Mutations in an antibody Fv designed against an Actinomycetes ferredoxin

The target is a ferredoxin from Actinomycetes: MDEKTATRYRVTVAEDVCIGSGSCIAAAPTFFDWGDDHAARARAELVAPDEAILDCAECCPVGAITVTDEATGRTLAP

The starting Fv, numbered sequentially along each chain: VH: EVQLVQSGPELKKPGASVKVSCKASGYTFTKAIINWVRQAPGQGLEWMGWIYTKTGEPTYADDFKGRFVFSLDTSVSTAYLQISSLKAEDTAVYYCERMKGDSNWGQGTLVTVSS VL: DIQVTQSPSSLSASVGDRVTITCITSTDVPFFLNWYQQKPGKVPKLLISGAIIPAPGVPSRFSGSGSGTDFTLTISSLQPEDVATYYCLQLRRVPFTFGQGTKVEIK

Predicted starting complex, target first:
């Protein structure tokens, strides 16, 4: 899978669709925190690959979290 | 301060229609979804669905596909719930909610359906 | 649809008691569970998001635990103002589903 070969992930949260469930903050607190307007936010935009990040993006019921391969720009999750 | 102000109570006969409004203020309306939640008298909460305020695209729980329609007027920062062909079982308080980590609820609109 | 079974349906406890309320989901919903409080005659209020994260302004006596199918809301020392019905909501999959509620009263 392309996410296995990525050297860095770019993680963004679409705050305008985020429902503020806190679920990804609870599941992956090293990667997510509260942003403005009580929406979720990535703590850092660029991070080392980690399956927990992909899992959060894939599990989000509103699809608010996007993970891309930093080098190629290819979407890895959702 | 975030506020959601709903329209007043409605008394309707079976077969009629009703349109509940939910006017938002204190934030950018298109930056948060609006949930709709029903509570029949003496009963628990029931999730009805949401509407994406940026696109107007609704999502409904299965029990609310059909007679229940979510809509928007973004020019006045207002969400709407329309219920057609009202039944006695539709008697409930209907809430709108701005779902964020701090969650804000409208005051609820009682719709009473009786013959 | 994901079923959510909340227990107990009601309870009566004294001021200062530790109160626990549980929700069990029919399938795994890792951290995708909220807790709400509805005081008599009032609108619902978010207490806990992500199963474990208190919402802003929520007193420290409220805590949530669980991450799979078994979730608990704990009130460490019940206060008179905590008389309410408490609901959990799973939000892992549409349709989102509430538990049936737990009515908490003071003895």
């Amino acid at each position: 899978m392309d996410e296995k070969t990525a050297t860095r992930y770019r993680v963004t949260v679409a705050e305008d669709v985020c429902i503020g469930s806190g679920s990804c903050i609870a599941a992956a607190p090293t990667f997510f925190d509260w942003g403005d307007d009580h929406a979720a936010r990535a703590r850092a935009e660029l991070v080392a690959p980690d399956e927990a990040i992909l899992d959060c993006a894939e599990c989000c019921p509103v699809g608010a979290i996007t993970v891309t391969d930093e080098a190629t720009g290819r979407t890895l999750a959702p | 301060e975030v506020q959601l102000v709903q329209s007043g109570p409605e008394l309707k006969k079976p077969g009629a229609s009703v349109k509940v409004s939910c006017k938002a203020s204190g934030y950018t309306f298109t930056k948060a979804i609006i949930n709709w939640v029903r509570q029949a008298p003496g009963q628990g909460l029931e999730w009805m669905g949401w509407i994406y305020t940026k696109t107007g695209e609704p999502t409904y729980a299965d029990d609310f596909k059909g007679r229940f329609v979510f809509s928007l007027d973004t020019s006045v920062s207002t969400a709407y719930l329309q219920i057609s062909s009202l039944k006695a079982e539709d008697t409930a308080v209907y809430y709108c909610e701005r779902m964020k980590g701090d969650s804000n609820w409208g005051q609820g609109t009682l719709v009473t359906v009786s013959s | 649809d994901i079923q959510v079974t909340q227990s107990p349906s009601s309870l009566s406890a004294s001021v200062g008691d530790r109160v626990t309320i549980t929700c069990i989901t029919s399938t795994d919903v890792p951290f995708f569970l909220n807790w709400y409080q509805q005081k008599p005659g009032k609108v619902p209020k978010l207490l806990i998001s992500g199963a474990i994260i208190p919402a802003p302004g929520v007193p420290s006596r409220f805590s949530g635990s669980g991450s799979g199918t078994d979730f608990t809301l704990t009130i460490s020392s019940l206060q008179p103002e905590d008389v309410a019905t408490y609901y959990c909501l799973q939000l892992r999959r549409v349709p989102f589903t509430f538990g049936q509620g737990t009515k908490v009263e003071i003895k």

All structures and binding effects described here are predicted by computation, and none is measured in a laboratory.

The first mutant is VH R98→I with VL F32→N. VH R98 forms a salt bridge with target D37, and VL F32 rests against target S23, C59, C60 and P61. Our model suggests that the pair hinders recognition of the target. No reliable complex emerges. Losing the charge or the ring could be responsible, and the starting design remains the running best.

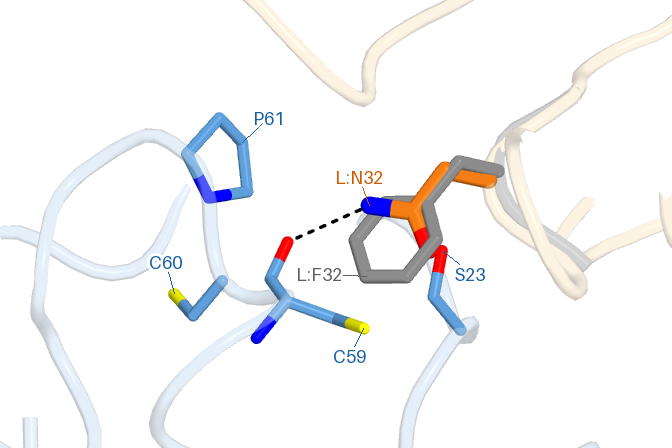
VL F32→N beside target S23, C59, C60 and P61, with the old side chain gray, the new one orange and target residues blue. Throughout, dashed lines are the polar contacts of just the one model drawn; only those that persist from model to model count as bonds in the text.

Next comes VH K31→R with VL F32→H. VH K31 only grazes target E15 and D16, while VL F32 covers the C59–P61 patch. Predicted binding after these mutations is reduced, and the mutant cannot be placed with confidence. Since arginine preserves the charge at a marginal contact, the smaller, more polar histidine ring is the likelier cause.

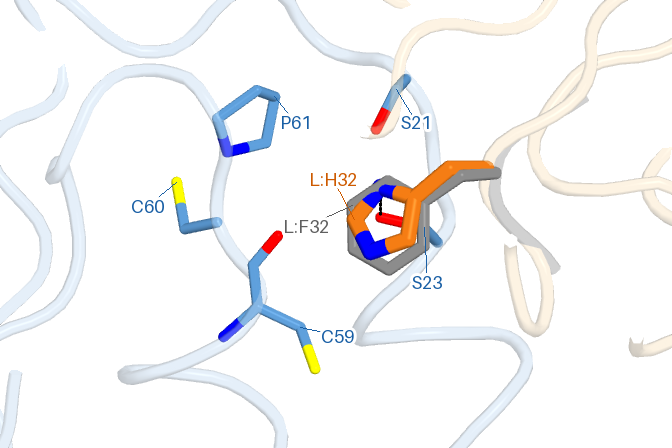
VL F32→H beside target S21, S23, C59, C60 and P61.

VL I53→D/R92→L replaces an isoleucine lying against target G22, I25, A26 and W34, and an arginine that contacts target C59 and hydrogen-bonds to its backbone. The short version is likely worse binding. The binding mode becomes uncertain, plausibly because aspartate brings a charge to a nonpolar patch on an already acidic target, although leucine may contribute.

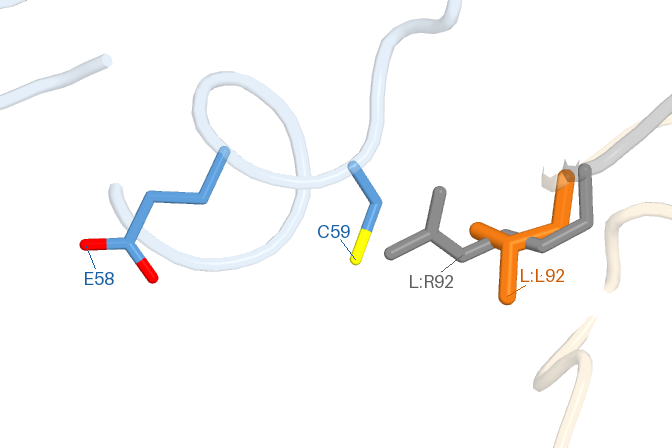
VL R92→L beside target E58 and C59.

VH K31→Y with VL N34→L alters two light contacts, the first with target E15 and D16, the second with target S21. The resulting complex is likely no different in stability from that of the running best. VL L34 sits more closely against S21, while VH Y31 only brushes E15, D16 and D37. Both positions appear tolerant, but neither mutation is kept.

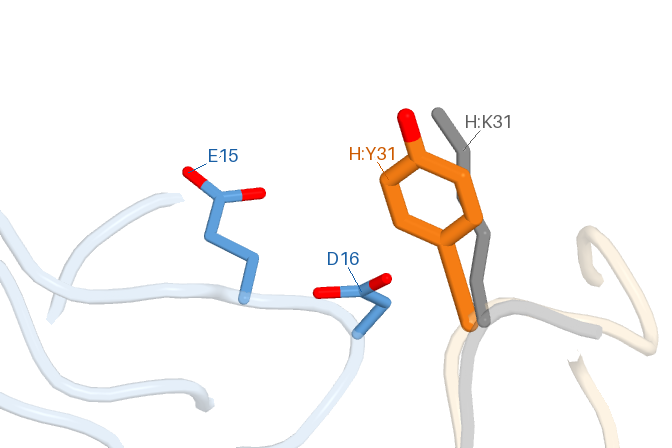
VH K31→Y beside target E15 and D16.

In VL N34→T/G50→R/I52→L, the original asparagine skims target S21, the glycine makes a backbone-to-backbone hydrogen bond with S21, and the isoleucine contacts target A26. Our model suggests that these mutations hinder recognition, and it finds no dependable arrangement. Glycine lets the backbones approach closely, so arginine may not fit there.

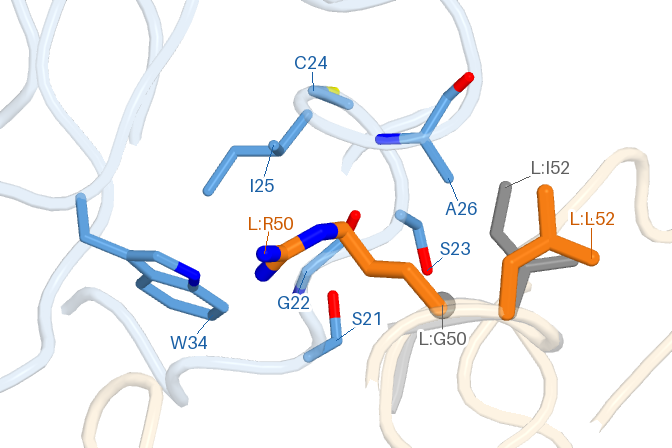
VL G50→R/I52→L, overlaid on the earlier design's pose, beside target S21–A26 and W34.

VH Y52→L/R98→Y with VL S49→K changes the residues facing target V17, D37 and S21, respectively. The serine also hydrogen-bonds to the S21 backbone. Binding is tentatively predicted to fall, and the complex is poorly defined. Losing the ring against V17 is one possible cause, but the effects cannot be separated.

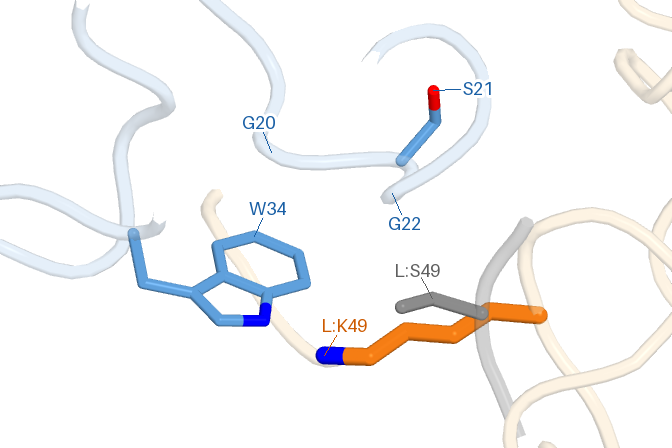
VL S49→K beside target G20, S21, G22 and W34.

VL F31→G/F32→R replaces neighboring rings. VL F31 lies across target S23, A26 and A27, with a backbone hydrogen bond to S23, and VL F32 extends the contact to C59–P61. In short, binding is likely worse. No trustworthy complex is obtained, probably because neither glycine nor charged arginine can supply the broad nonpolar surface of a phenyl ring.

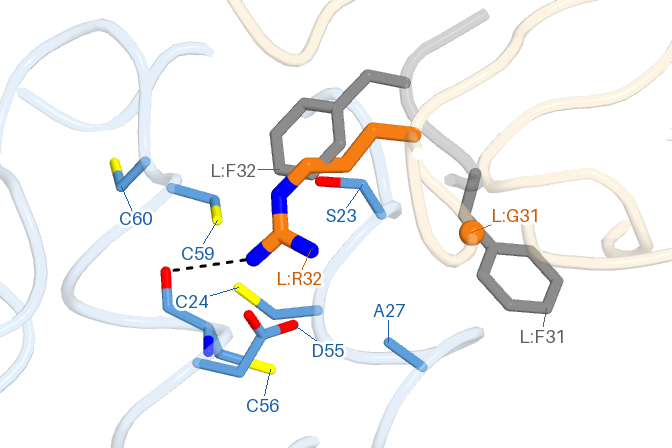
VL F31→G/F32→R beside target S23, C24, A27, D55, C56, C59 and C60.

VH Y52→K/M99→L with VL F31→A alters the side chains covering target V17, I19 and the S23–A27 helix, respectively. The complex is likely looser than with the running best, and its geometry is unresolved. Methionine to leucine is conservative, so suspicion falls mainly on the loss of the aromatic rings.

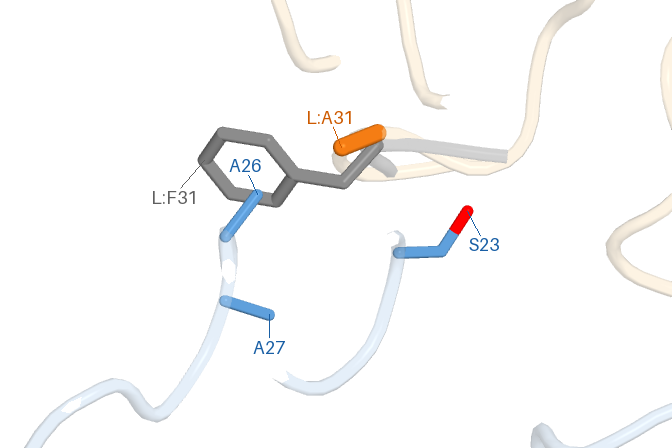
VL F31→A beside target S23, A26 and A27.

VH K54→R/M99→W with VL F32→I involves a salt bridge to target D16, a contact with target I19 and the ring over C59–P61. Our model suggests poorer recognition, with no settled position for the Fv. Tryptophan may crowd I19, or branched isoleucine may fail to reproduce the flat face of phenylalanine despite being nonpolar.

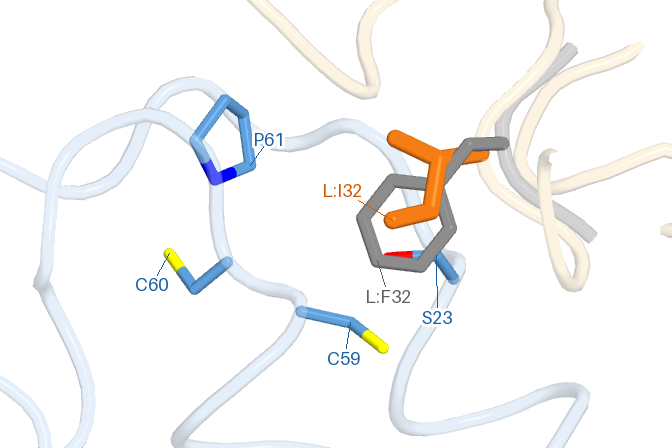
VL F32→I beside target S23, C59, C60 and P61.

VL L33→F/N34→K changes residues that only graze target S23 and S21, respectively. Predicted binding is about unchanged. VL K34 contacts S21 and hydrogen-bonds to the backbone of target I19 and G20, and VH K31 gains a salt bridge to target E15. However, the VH K54 salt bridge and the hydrogen bonds from VL F31 and S49 disappear. Gains and losses seem to cancel, and the mutant is not kept.

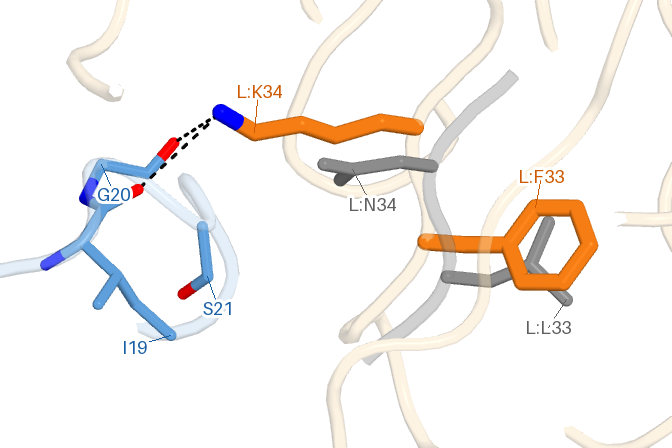
VL L33→F/N34→K beside target I19, G20 and S21.

VL F32→Y/L91→G adds a hydroxyl to the ring over target C59–P61 and removes a side chain touching target S21. The short version is likely worse binding, with no credible model of the complex. Tyrosine preserves the ring, so the cavity and loop flexibility introduced by glycine may matter more.

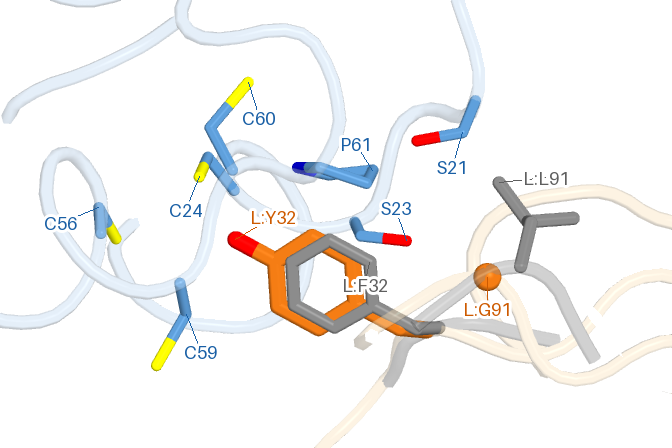
VL F32→Y/L91→G beside target S21, S23, C24, C56, C59, C60 and P61.

The next mutant combines VH K100→H with VL L91→T/R92→H. VH K100 hydrogen-bonds to the backbone of target E15 and C18 and lies against H38, while the VL residues contact target S21 and C59. The complex is likely looser than with the running best and cannot be modelled reliably. Histidine, shorter and mostly neutral, may not reach the carbonyls that lysine does, though either VL mutation could share responsibility.

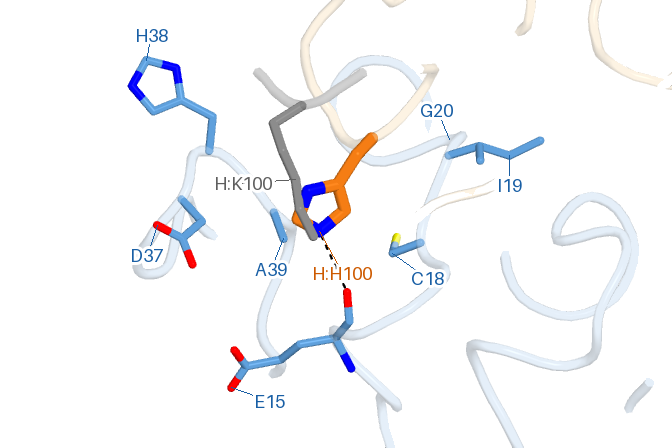
VH K100→H beside target E15, C18, I19, G20 and D37–A39.

VH I33→Y is combined with VL P30→F/F31→Y. VH I33 contacts target I19, VL P30 has no lasting contact, and VL F31 covers target S23, A26 and A27. Our model suggests that the combination enhances recognition, and it becomes the running best. VL F30 now meets target A27, D55, C56 and C59, VL Y31 preserves the old contacts, and VH Y33 spans target I19 and V62. VH W50 also reaches I19, and VH Y52 hydrogen-bonds to the target D16 backbone, while VL S49, L91 and F96 each lose an interaction. The added aromatic coverage plausibly explains the gain, although no mutation is tested alone.

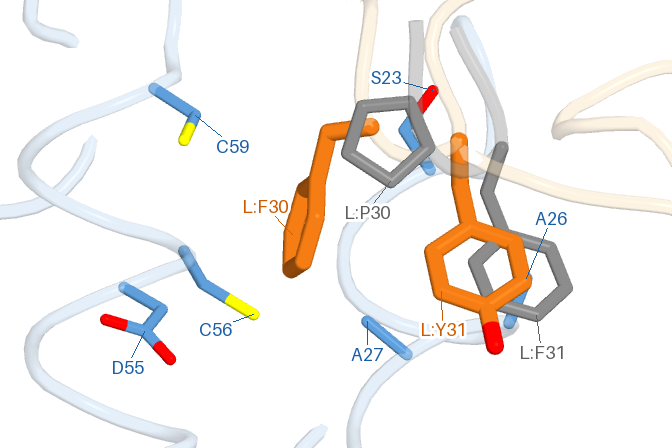
VL P30→F/F31→Y beside target S23, A26, A27, D55, C56 and C59.

On this background comes VH K100→R with VL S49→Q/V94→L. VH K100 engages the target E15 and C18 backbone and H38, VL S49 now only brushes target S21, G22 and W34, and VL V94 has no stable contact. Binding is tentatively predicted to improve, and this mutant becomes the running best. VH R100 keeps the backbone hydrogen bonds but leaves H38, the longer VL Q49 reaches W34, and VL L94 stays clear of the target. VH Y33 loses target V62, and VL R92 loses its hydrogen bond. The new W34 contact may help, but the contacts do not fully explain the gain.

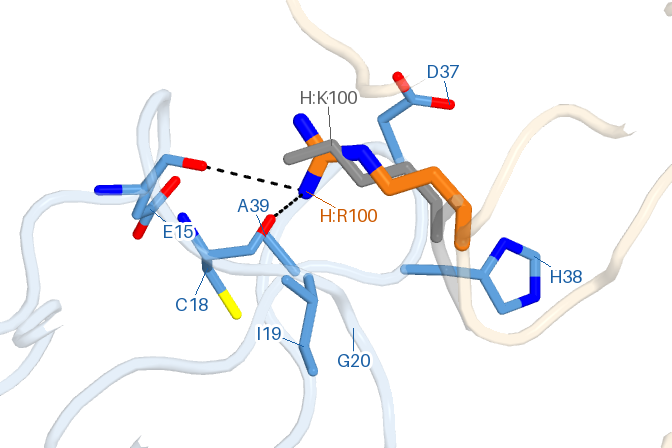
VH K100→R beside target E15, C18, I19, G20 and D37–A39.

VH Y52→K/R100→K with VL I53→A changes residues that hydrogen-bond to the target backbone, at D16 and at E15 and C18, and one that covers target G22, I25 and A26. In brief, binding is likely worse. VH K100 maintains the hydrogen bonds and touches target H38 and A39, but VH K52 and VL A53 lose steady contact, and the salt bridge between VH R98 and target D37 breaks. The vacated contacts at VH 52 and VL 53 are the probable cause.

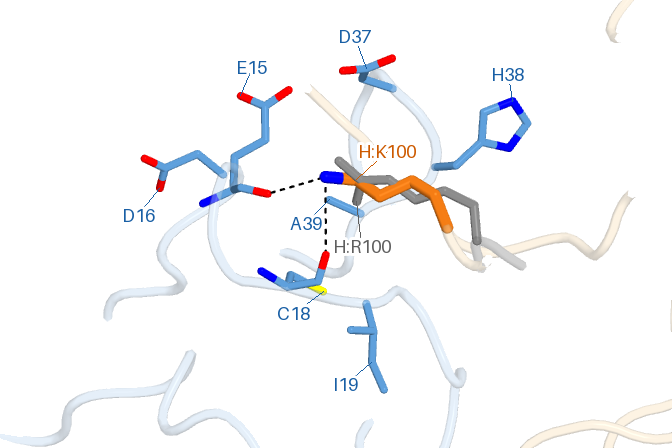
VH R100→K beside target E15, D16, C18, I19 and D37–A39.

VH K31→H/R100→K with VL F32→Y replaces a lysine now without steady contact, the arginine bonded to target E15 and C18, and the ring over target C59–P61. The complex is likely about as tight as with the running best, which is retained. VH H31 touches target D16 and hydrogen-bonds to D37, VH K100 keeps the backbone bonds, and VL Y32 adds target S21 to the old contacts. VL Q49 gains hydrogen bonds, while the VH R98 salt bridge is lost. Tyrosine thus seems acceptable at VL 32, which points toward VL L91→G in the earlier pairing.

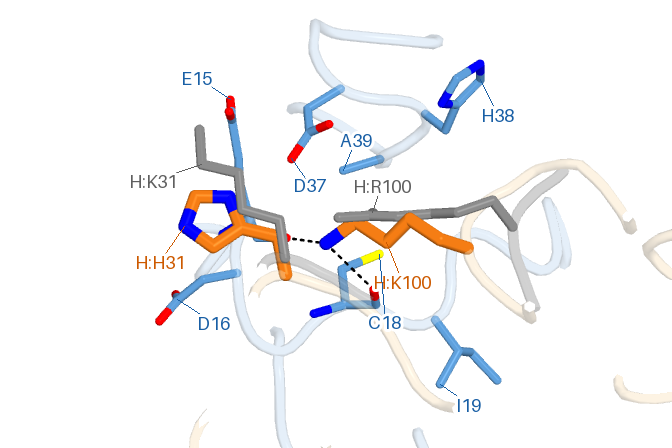
VH K31→H/R100→K beside target E15, D16, C18, I19 and D37–A39.

VH R98→K with VL L33→R replaces the salt-bridge partner of target D37 and a leucine that skims target S23. Our model suggests that the pair enhances recognition, making it the running best. Neither new side chain holds a steady target contact. Instead, the VH G101 backbone hydrogen-bonds to that of target I19, and VL Q49 to the backbone of target G20 and S21. VH R100 loses its bond to target C18, VH D102 no longer lies against H38, and VL Q49 leaves W34. The benefit appears indirect, perhaps through resettling of the loops, and the VH 98 salt bridge seems dispensable.

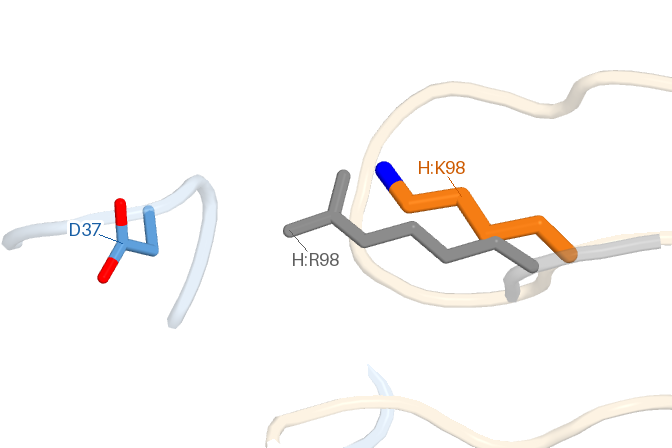
VH R98→K beside target D37.

VL F30→V/F32→T/G50→L replaces the rings on either side of target C59 and the glycine bonded to the target S21 backbone. Predicted binding is greatly reduced, and no convincing complex remains. The smaller side chains probably uncover the cysteine-rich surface, while leucine may obstruct the close backbone approach.

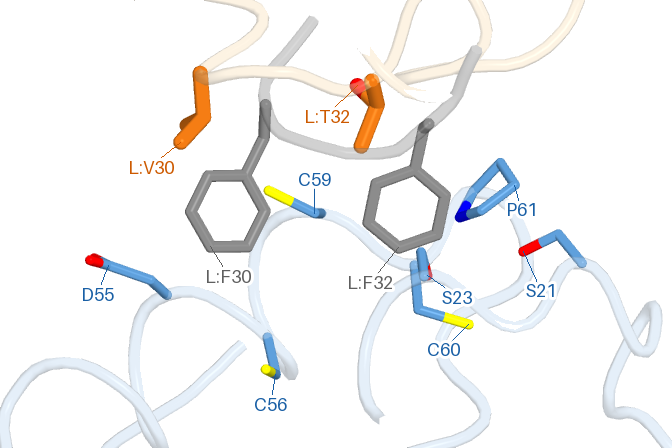
VL F30→V/F32→T beside target S21, S23, D55, C56, C59, C60 and P61.

The best design overall carries VH I33→Y/R98→K/K100→R and VL P30→F/F31→Y/L33→R/S49→Q/V94→L. It is predicted to bind far better than the starting design, with moderate confidence in the modelled interface.

Its sequence is: VH: EVQLVQSGPELKKPGASVKVSCKASGYTFTKAYINWVRQAPGQGLEWMGWIYTKTGEPTYADDFKGRFVFSLDTSVSTAYLQISSLKAEDTAVYYCEKMRGDSNWGQGTLVTVSS VL: DIQVTQSPSSLSASVGDRVTITCITSTDVFYFRNWYQQKPGKVPKLLIQGAIIPAPGVPSRFSGSGSGTDFTLTISSLQPEDVATYYCLQLRRLPFTFGQGTKVEIK

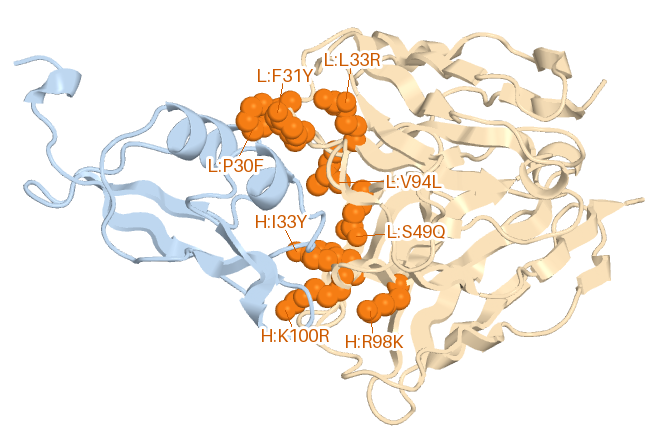
The whole final complex, with the target pale blue, the binder pale orange and side chains that differ from the start as orange spheres.

The predictions favor aromatic residues at VL 30–32, covering target S23, A26, A27, D55, C56 and C59–P61, with tyrosine tolerated at VL 31 and 32. They also favor aromatic VH Y33, W50 and Y52 around target D16, V17, I19 and V62, and nonpolar VL I52 and I53 near target A26. The exposed target backbone from E15 to S21 suits hydrogen-bond partners: a long basic side chain at VH 100, glutamine at VL 49, and the backbones of glycines VH 101 and VL 50. In the final model, lysines at VH 54 and 31 pair with target D16 and D37, although VH 31 accepts other residues.

The predictions argue against small, non-aromatic or strongly polar replacements at VL 30–32, bulk at VL 50, loss of the VH 52 ring, and smaller or acidic side chains at VL 53 or smaller ones at VL 91. Because every mutant combines mutations, these preferences remain inferences, and added contacts alone do not ensure better predicted binding.